# Substitutions in a minibinder against a PTS transporter IIA subunit

## The site and the starting design

A histidine, flanked by a phenylalanine and a leucine on one helix, is the most distinctive feature of this site. It offers a binder an aromatic ring that can also form hydrogen bonds. The target is the lactose/cellobiose transporter subunit IIA of a bacterial phosphotransferase system (PTS), from Faecalibacterium, and the binder is a 70-residue helical minibinder. Every structure here, and every gain, loss or neutral result, is a computed estimate and not a laboratory measurement.

Target sequence: MAEEKKIDLEEMSLEIITNVGTARSMYVEAVEAAKAGNFEEAHNLVAEGEKIFINGHHAHADLVNAKVGVEDLQYMFLVMHAEDQLMSAETLKIVCDQLIDLLEQNASKAN

Starting binder sequence: MSKEEFIKKVLEIAELGGLSPSEQEELKEEAELLFNNSTNPEKRIEAIKGILKEYIRKDRREELFKIFDQ

The two are predicted to dock like this:
């Protein structure tokens, strides 16, 4: 009954950008929470952001496996942009994790 | 929604959200990229909202994002 759908490169790329943007915002918010001393909130925000990032990464996996024809070339710039956003979020998470760890370490020393 | 209208709304949200001139220029370029390379207006709006979330405080997002609904 259900037929296999052709992968929509535009839709997948926009979905990646959407989810990755949300994840990035949560990583930034996590650092702000840590700056305010709210370390439990900071860790929860990173964890939630990572769950959202994984949804974007699953969409990327579908994109990589898509069959691309000549008619799809018009979307390749958007696909490359989505890939750039994924890489950016991974890097941002690493930096945010380090900042939160440093802030938490400093707070425990001031105890 | 035309390209000009889409960009105008993104920049209006950015200005009301307190973004710097350099951040507004970056968002303009992002909005242009998304508009020029997509045809689905609803998915385009969701994508730029994702990007805007990095700049817009959580408690202001519902208010400011309604500008896209005008």
């Amino acid at each position: 009954m259900a037929e296999e759908k052709k992968i929509d490169l535009e839709e997948m790329s926009l979905e990646i950008i959407t989810n990755v943007g949300t994840a990035r915002s949560m990583y930034v918010e996590a650092v702000e929470a840590a700056k305010a001393g709210n370390f439990e909130e900071a860790h929860n925000l990173v964890a939630e952001g990572e769950k959202i990032f994984i949804n974007g990464h699953h969409a990327h996996a579908d994109l990589v496996n898509a069959k691309v024809g000549v008619e799809d070339l018009q979307y390749m710039f958007l696909v490359m942009h989505a890939e750039d956003q994924l890489m950016s979020a991974e890097t941002l998470k690493i930096v945010c994790d380090q900042l939160i760890d440093l802030l938490e370490q400093n707070a425990s020393k001031a105890n | 929604m035309s390209k000009e209208e889409f960009i105008k709304k993104v920049l209006e949200i950015a200005e009301l959200g307190g973004l710097s001139p350099s951040e507004q220029e970056e968002l303009k370029e992002e909005a242009e990229l998304l508009f020029n390379n997509s045809t689905n207006p609803e998915k385009r709006i969701e994508a730029i909202k994702g990007i805007l979330k990095e700049y817009i405080r959580k408690d202001r997002r519902e208010e400011l994002f309604k500008i896209f609904d005008q």

The histidine is target H81, with F77 and L78 beside it. The rest of the site is also helical: an acidic end (E10, E11), a nonpolar stretch (L14, I17), a tight patch around T18, G21 and T22, and then the charged residues R24 and E29.

In the starting model, binder helix 2 faces H81 through E30 and L33. The loop after it (S38, T39, N40) meets E10 and L14. Helix 3 runs along the remainder: K43 pairs with E11, A47 and I51 cover I17, K53 hydrogen-bonds to T22, and E54 forms a salt bridge with R24. This design is the first current lead.

## T39R + A47G + K53Q

This candidate changes one loop residue and two on helix 3. In the current lead, T39 makes two hydrogen bonds to target E10, one of them through its backbone. A47 packs against I17 and its backbone bonds to T18, while K53 hydrogen-bonds to T22. Carrying T39R + A47G + K53Q, the binder is predicted to bind the target less readily, and the lead stays as it was. The model gives no reliable placement for the variant, so its new contacts are unknown. All three positions hold contacts that could have been weakened, and nothing here separates them.

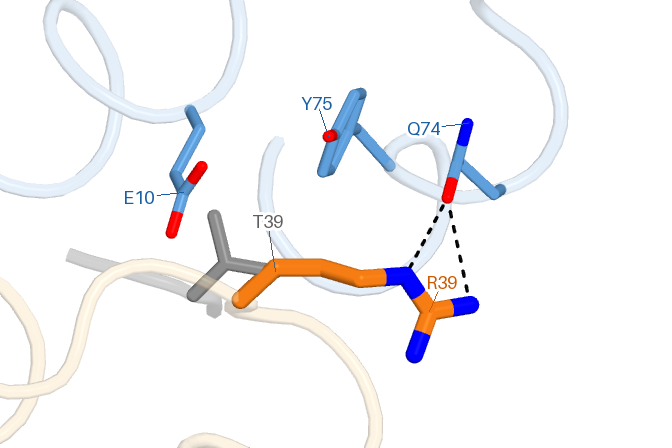
Close-up of T39R near target residues E10, Q74 and Y75, with the old side chain in gray, the new one in orange and the target's residues in blue. Dashes in these pictures mark polar contacts in a single prediction; some don't hold up in repeat predictions, and the text doesn't count them.

## E46N

E46 sits on binder helix 3, at the edge of the interface, where it only grazes target T18. The substitution replaces a charged side chain with a neutral polar one of similar size. For E46N, the model expects binding to hold at about the same level, and the substitution is not carried forward. N46 grazes T18 just as E46 did. The charge probably matters little here because it has no close partner on the target.

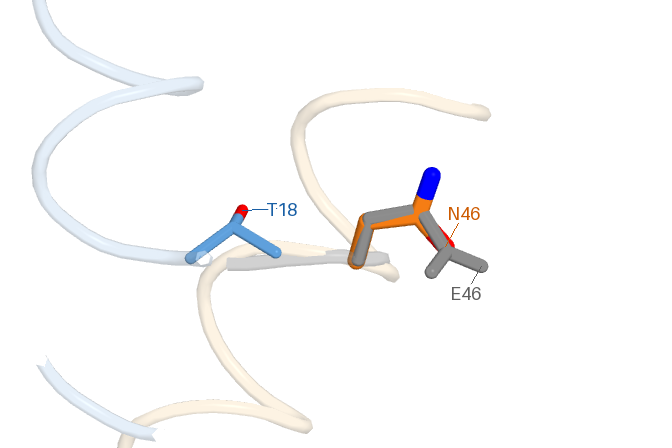
Close-up of E46N beside target residue T18.

## E30R + N40F + E46L

Here E30, on helix 2, changes from acidic to basic; N40, in the loop, becomes a large aromatic; and E46 becomes leucine. E30 both hydrogen-bonds to and packs against target H81, N40 bonds to E10 through its backbone, and E46 has only its marginal contact with T18. According to the prediction, E30R + N40F + E46L makes the binder much worse at holding the target, so the current lead is retained. No dependable pose is available for the variant. The reversed charge beside H81 is one plausible cause, but the three effects cannot be told apart.

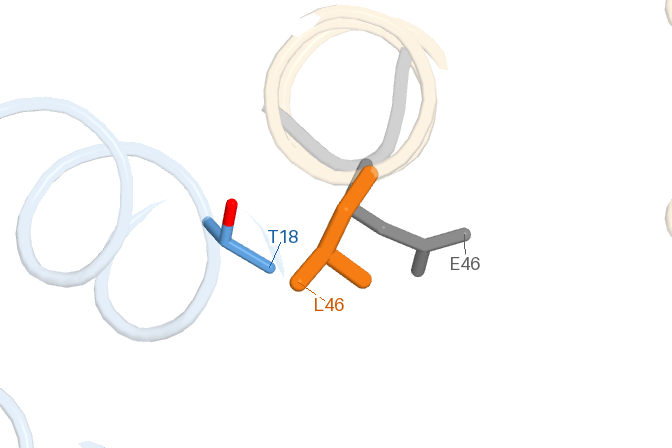
Close-up of E46L near target residue T18, with the variant laid onto the earlier design's pose.

## S38P

S38 opens the loop after helix 2 and packs against target E10 and L14. Proline would put a rigid ring in its place. With S38P, the binder is predicted to bind the target less readily, and serine stays in the lead. The variant's pose is too uncertain to read contacts from. One possible reason is that proline's stiffness disturbs a loop whose next two residues both bond to E10.

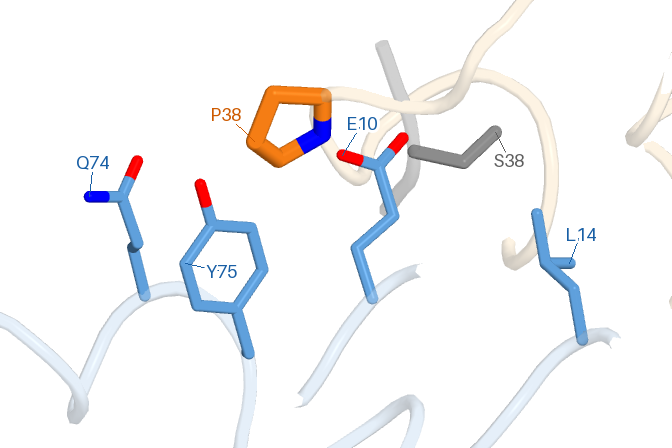
Close-up of S38P near target residues E10, L14, Q74 and Y75.

## E54L

E54 lies on helix 3, where it forms a salt bridge with target R24. Leucine cannot form one, so this candidate exchanges charge for a nonpolar side chain. For E54L, the model expects binding to rise, and L54 enters the current lead. The new residue makes only light contact with R24, S25 and V28. Leucine may suit nonpolar V28 better than glutamate does, but contacts this slight do not fully explain the gain.

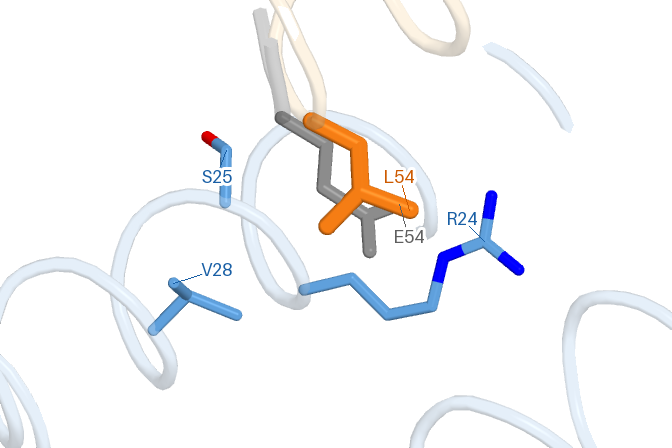
Close-up of E54L near target residues R24, S25 and V28.

## L34E + K53H + L54F

This candidate places a charge at L34 on helix 2, a histidine at K53 and a phenylalanine at the newly adopted L54. In the lead, L34 lightly touches target L14, I17 and L78, K53 hydrogen-bonds to T22, and L54 brushes R24, S25 and V28. According to the prediction, L34E + K53H + L54F makes the binder much worse at holding the target, and none of the three is kept. The variant has no trustworthy pose. Glutamate is a poor chemical match for the nonpolar neighbors of L34, though the loss cannot be assigned to that position alone.

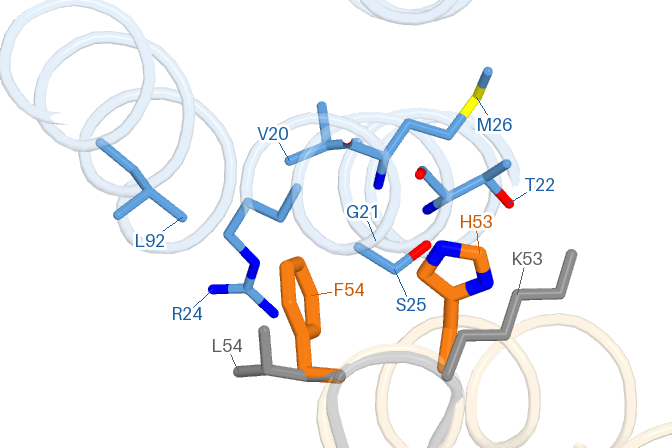
Close-up of L54F and K53H near target residues V20, G21, T22, R24, S25, M26 and L92, with the variant laid onto the earlier design's pose.

## L34I + N40D + K53R

These are milder exchanges at positions already described: leucine to isoleucine, asparagine to aspartate, and lysine to arginine. The old residues touch L14, I17 and L78 (L34), E10 through the backbone (N40), and T22 through a hydrogen bond (K53). With L34I + N40D + K53R, the binder is nonetheless predicted to bind the target less readily, and the lead is unchanged. I34 no longer reaches I17, D40 keeps its backbone bond to E10, and R53 only skims G21, T22 and S25. Elsewhere, L33 gains packing on L78 and R61 gains a salt bridge with E29, while K58 loses its packing on E29. The missing bond to T22 may contribute, but the substitutions were made together.

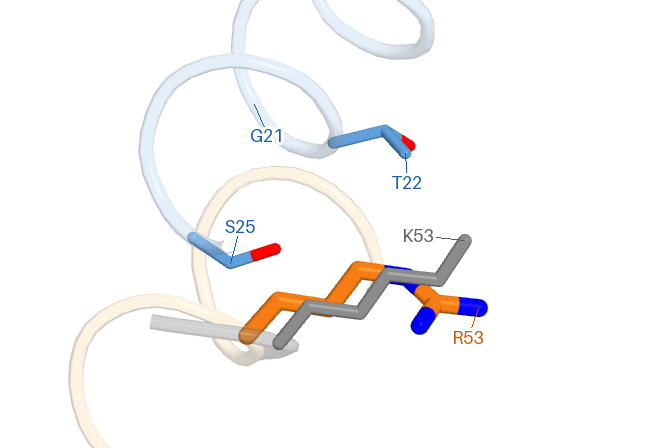
Close-up of K53R near target residues G21, T22 and S25.

## K53S

This candidate changes K53 alone, replacing a long charged side chain with a short polar one. The hydrogen bond to target T22 is again what stands to be affected. For K53S, the model expects binding to fall, and lysine remains in the lead. S53 only touches S25 lightly, and the bond to T22 is gone, probably because serine is too short to reach it. The variant also gains packing of L54 on R24 and a salt bridge between R61 and E29, yet these do not make up the predicted loss.

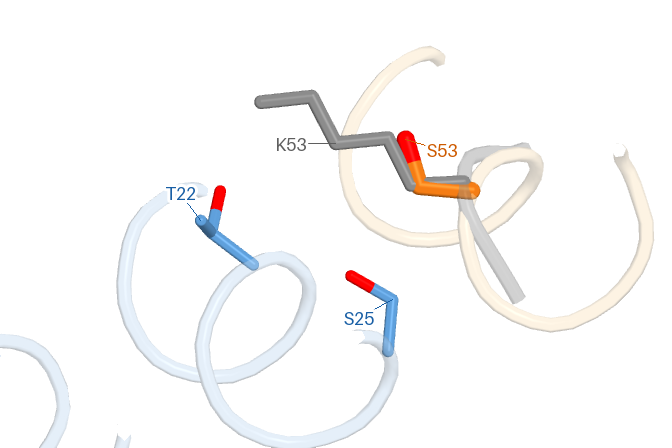
Close-up of K53S near target residues T22 and S25.

## G50H

G50 is on helix 3, where it comes close to target T18, G21 and T22 without firm packing. Histidine adds a whole ring at this point. According to the prediction, G50H makes the binder much worse at holding the target, and glycine stays. The variant's pose is not reliable enough to show where the ring goes. The likely reason is size, since a residue with no side chain already sits near the target here.

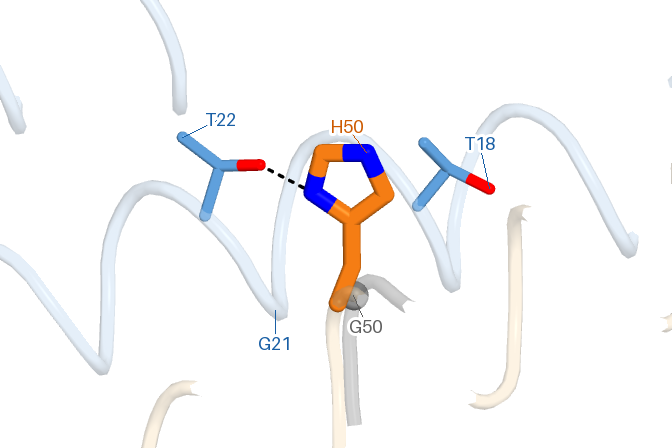
Close-up of G50H near target residues T18, G21 and T22.

## L33F

L33, on helix 2, packs against target H81 in the current lead. Phenylalanine keeps the position nonpolar but makes it larger and aromatic. With L33F, the binder is predicted to bind the target more readily, and F33 joins L54 in the lead. The new side chain packs on F77, L78 and H81 together. Its broader nonpolar surface probably suits this mostly aromatic cluster better.

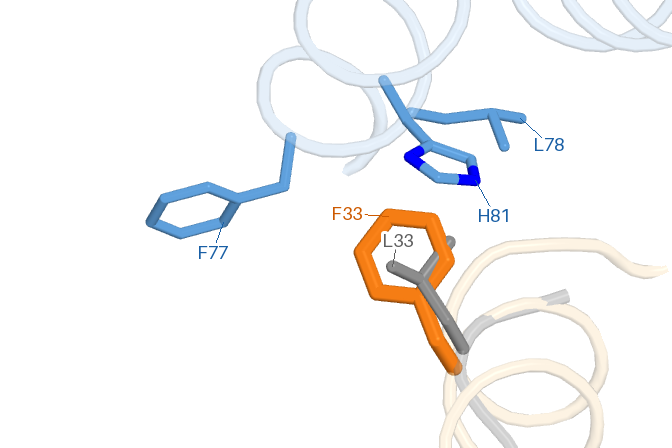
Close-up of L33F near target residues F77, L78 and H81.

## N37R

N37 is near the end of helix 2 and packs on target L78. Arginine is longer and positively charged. For N37R, the model expects binding to hold at about the same level, and asparagine is retained. R37 packs on both F77 and L78, so it touches more of the target without a predicted benefit. The contacts do not show why the extra packing fails to count.

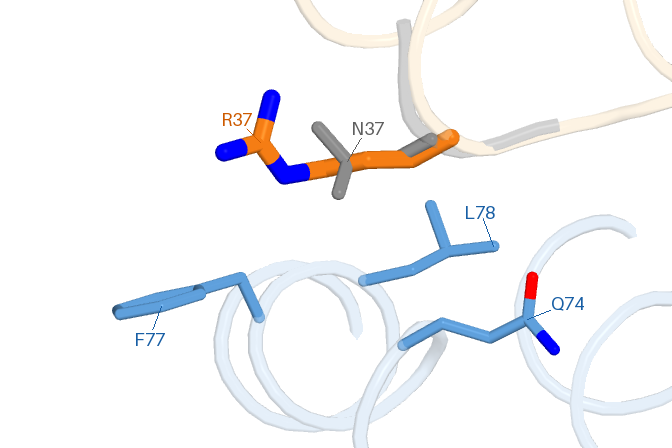
Close-up of N37R near target residues Q74, F77 and L78.

## G50H, with F33 in place

The same glycine-to-histidine substitution is now made in a lead that contains F33. G50 still lies close to target T18, G21 and T22. According to the prediction, G50H again makes the binder much worse at holding the target, and it is not adopted. Once more the pose is unreliable. The repeated result fits the inference that a large side chain is too bulky for this spot, whichever residue occupies position 33.

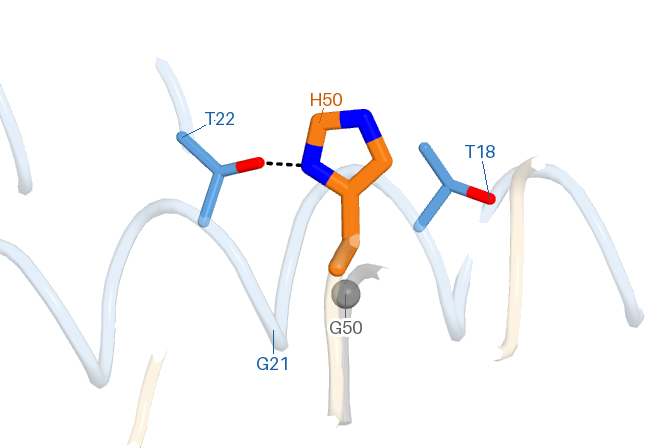
Close-up of G50H near target residues T18, G21 and T22, in the lead that contains F33.

## E30K

E30 hydrogen-bonds to target H81 and packs against it. Lysine is also long and polar but carries the opposite charge. With E30K, the binder is predicted to bind the target far less readily, and glutamate stays. K30 has only faint contact with H81, and the salt bridge between K58 and target E29 is lost as well. A positive charge is probably a poor partner for a histidine, which can itself become positively charged.

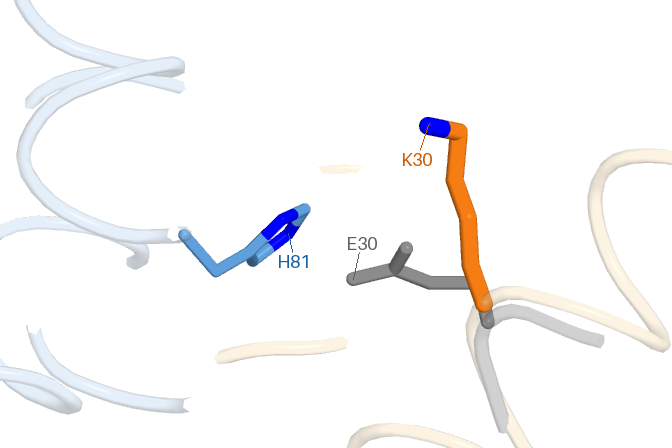
Close-up of E30K near target residue H81.

## N37R + S38T + G50A

This candidate brings back arginine at 37, adds a methyl group at S38 and puts the smallest possible side chain on G50. The old residues pack on L78 (N37), pack on E10 and L14 (S38), and lie close to T18, G21 and T22 (G50). For N37R + S38T + G50A, the model expects binding to rise, and all three enter the lead. R37 now packs on F77, T38 reaches L78 as well as E10 and L14, and A50 packs on T18 and G21. L54 also gains packing on R24 and R61 a salt bridge with E29, while E46 loses a backbone hydrogen bond to T18. Because N37R alone was neutral, the small nonpolar additions at 38 and 50 may matter more, although their separate effects are untested.

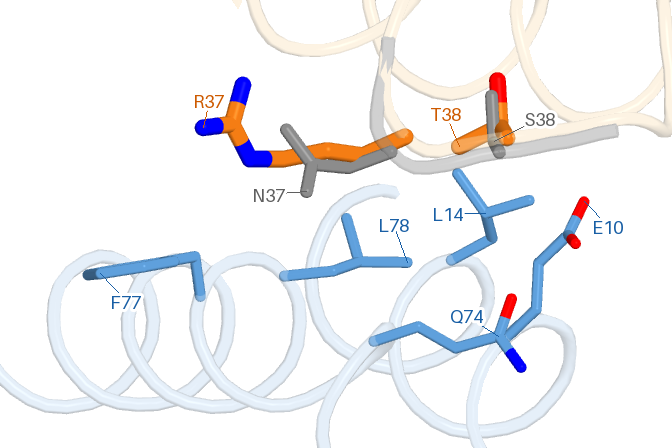
Close-up of S38T and N37R near target residues E10, L14, Q74, F77 and L78.

## E15K

E15 is on binder helix 1 and has no steady contact with the target. Lysine reverses its charge. According to the prediction, E15K makes the binder no better or worse at holding the target, and glutamate is kept. K15 has no steady contact either, which plausibly explains the neutral result.

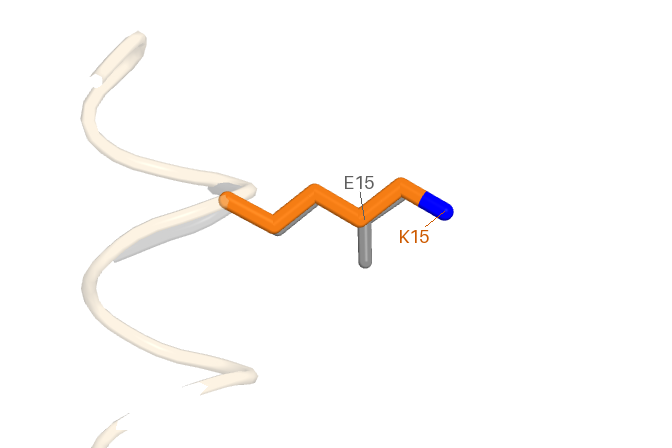
Close-up of E15K, where no target residue is close enough to be drawn.

## E46G + I51Y + K58E

This candidate changes two helix 3 residues and one on helix 4. In the lead, E46 grazes target T18, I51 packs on I17, and K58 forms a salt bridge with E29. With E46G + I51Y + K58E, the binder is predicted to bind the target far less readily, and the lead stands. G46 still grazes T18, Y51 leaves I17 for slight contact with R24 and Q85, and E58 barely meets E29. A47 also loses its packing on I17. Placing glutamate opposite E29 sets like charges against each other, a likely handicap, but the share of each substitution is unresolved.

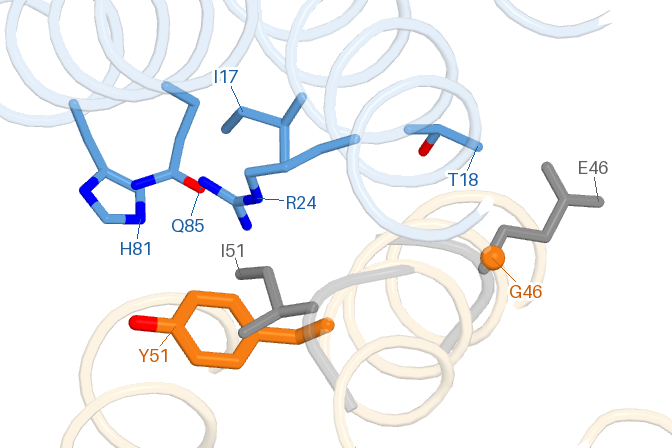
Close-up of I51Y and E46G near target residues I17, T18, R24, H81 and Q85.

## The best design

The best design differs from the start by L33F, N37R, S38T, G50A and E54L, and is predicted to bind far better than the starting binder.

Best binder sequence: MSKEEFIKKVLEIAELGGLSPSEQEELKEEAEFLFNRTTNPEKRIEAIKAILKLYIRKDRREELFKIFDQ

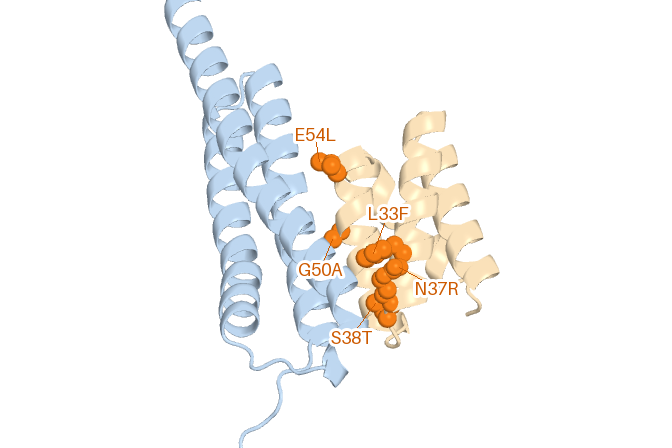
The whole final complex, with the target in pale blue, the binder in pale orange and the side chains that differ from the start as orange spheres.

## What this target wants from a binder

The predictions favor an aromatic residue at binder position 33, against target F77, L78 and H81, with an acidic residue at 30 beside the histidine. Lysine at 30 is strongly disfavored on its own, and arginine appears only in a losing combination.

Near E10 and L14, they favor a small, flexible residue at 38. Serine serves, threonine belongs to a successful combination, and proline is disfavored. T39 and N40 supply bonds to E10 and K43 pairs with E11. Changes at 39 and 40 were seen only in losing combinations, and K43 was never varied.

On helix 3, position 50 needs something very small: glycine is tolerated, alanine is part of a gain, and histidine is strongly disfavored. Lysine is the favored residue at 53, where serine alone costs predicted binding and glutamine, histidine and arginine appear only in losing groups. Leucine is favored over glutamate at 54, even though a salt bridge is given up. A47 and I51 cover I17 and are best left nonpolar, though neither was tested alone.

Positive charge at 58 and 61 suits target E29, with the caveat that K58E was tried only alongside other changes. Positions 15 and 37 look permissive, as single substitutions there were neutral, and so was E46N. Above all, the predictions advise against bulk beside T18 and G21 and against positive charge at position 30 facing H81.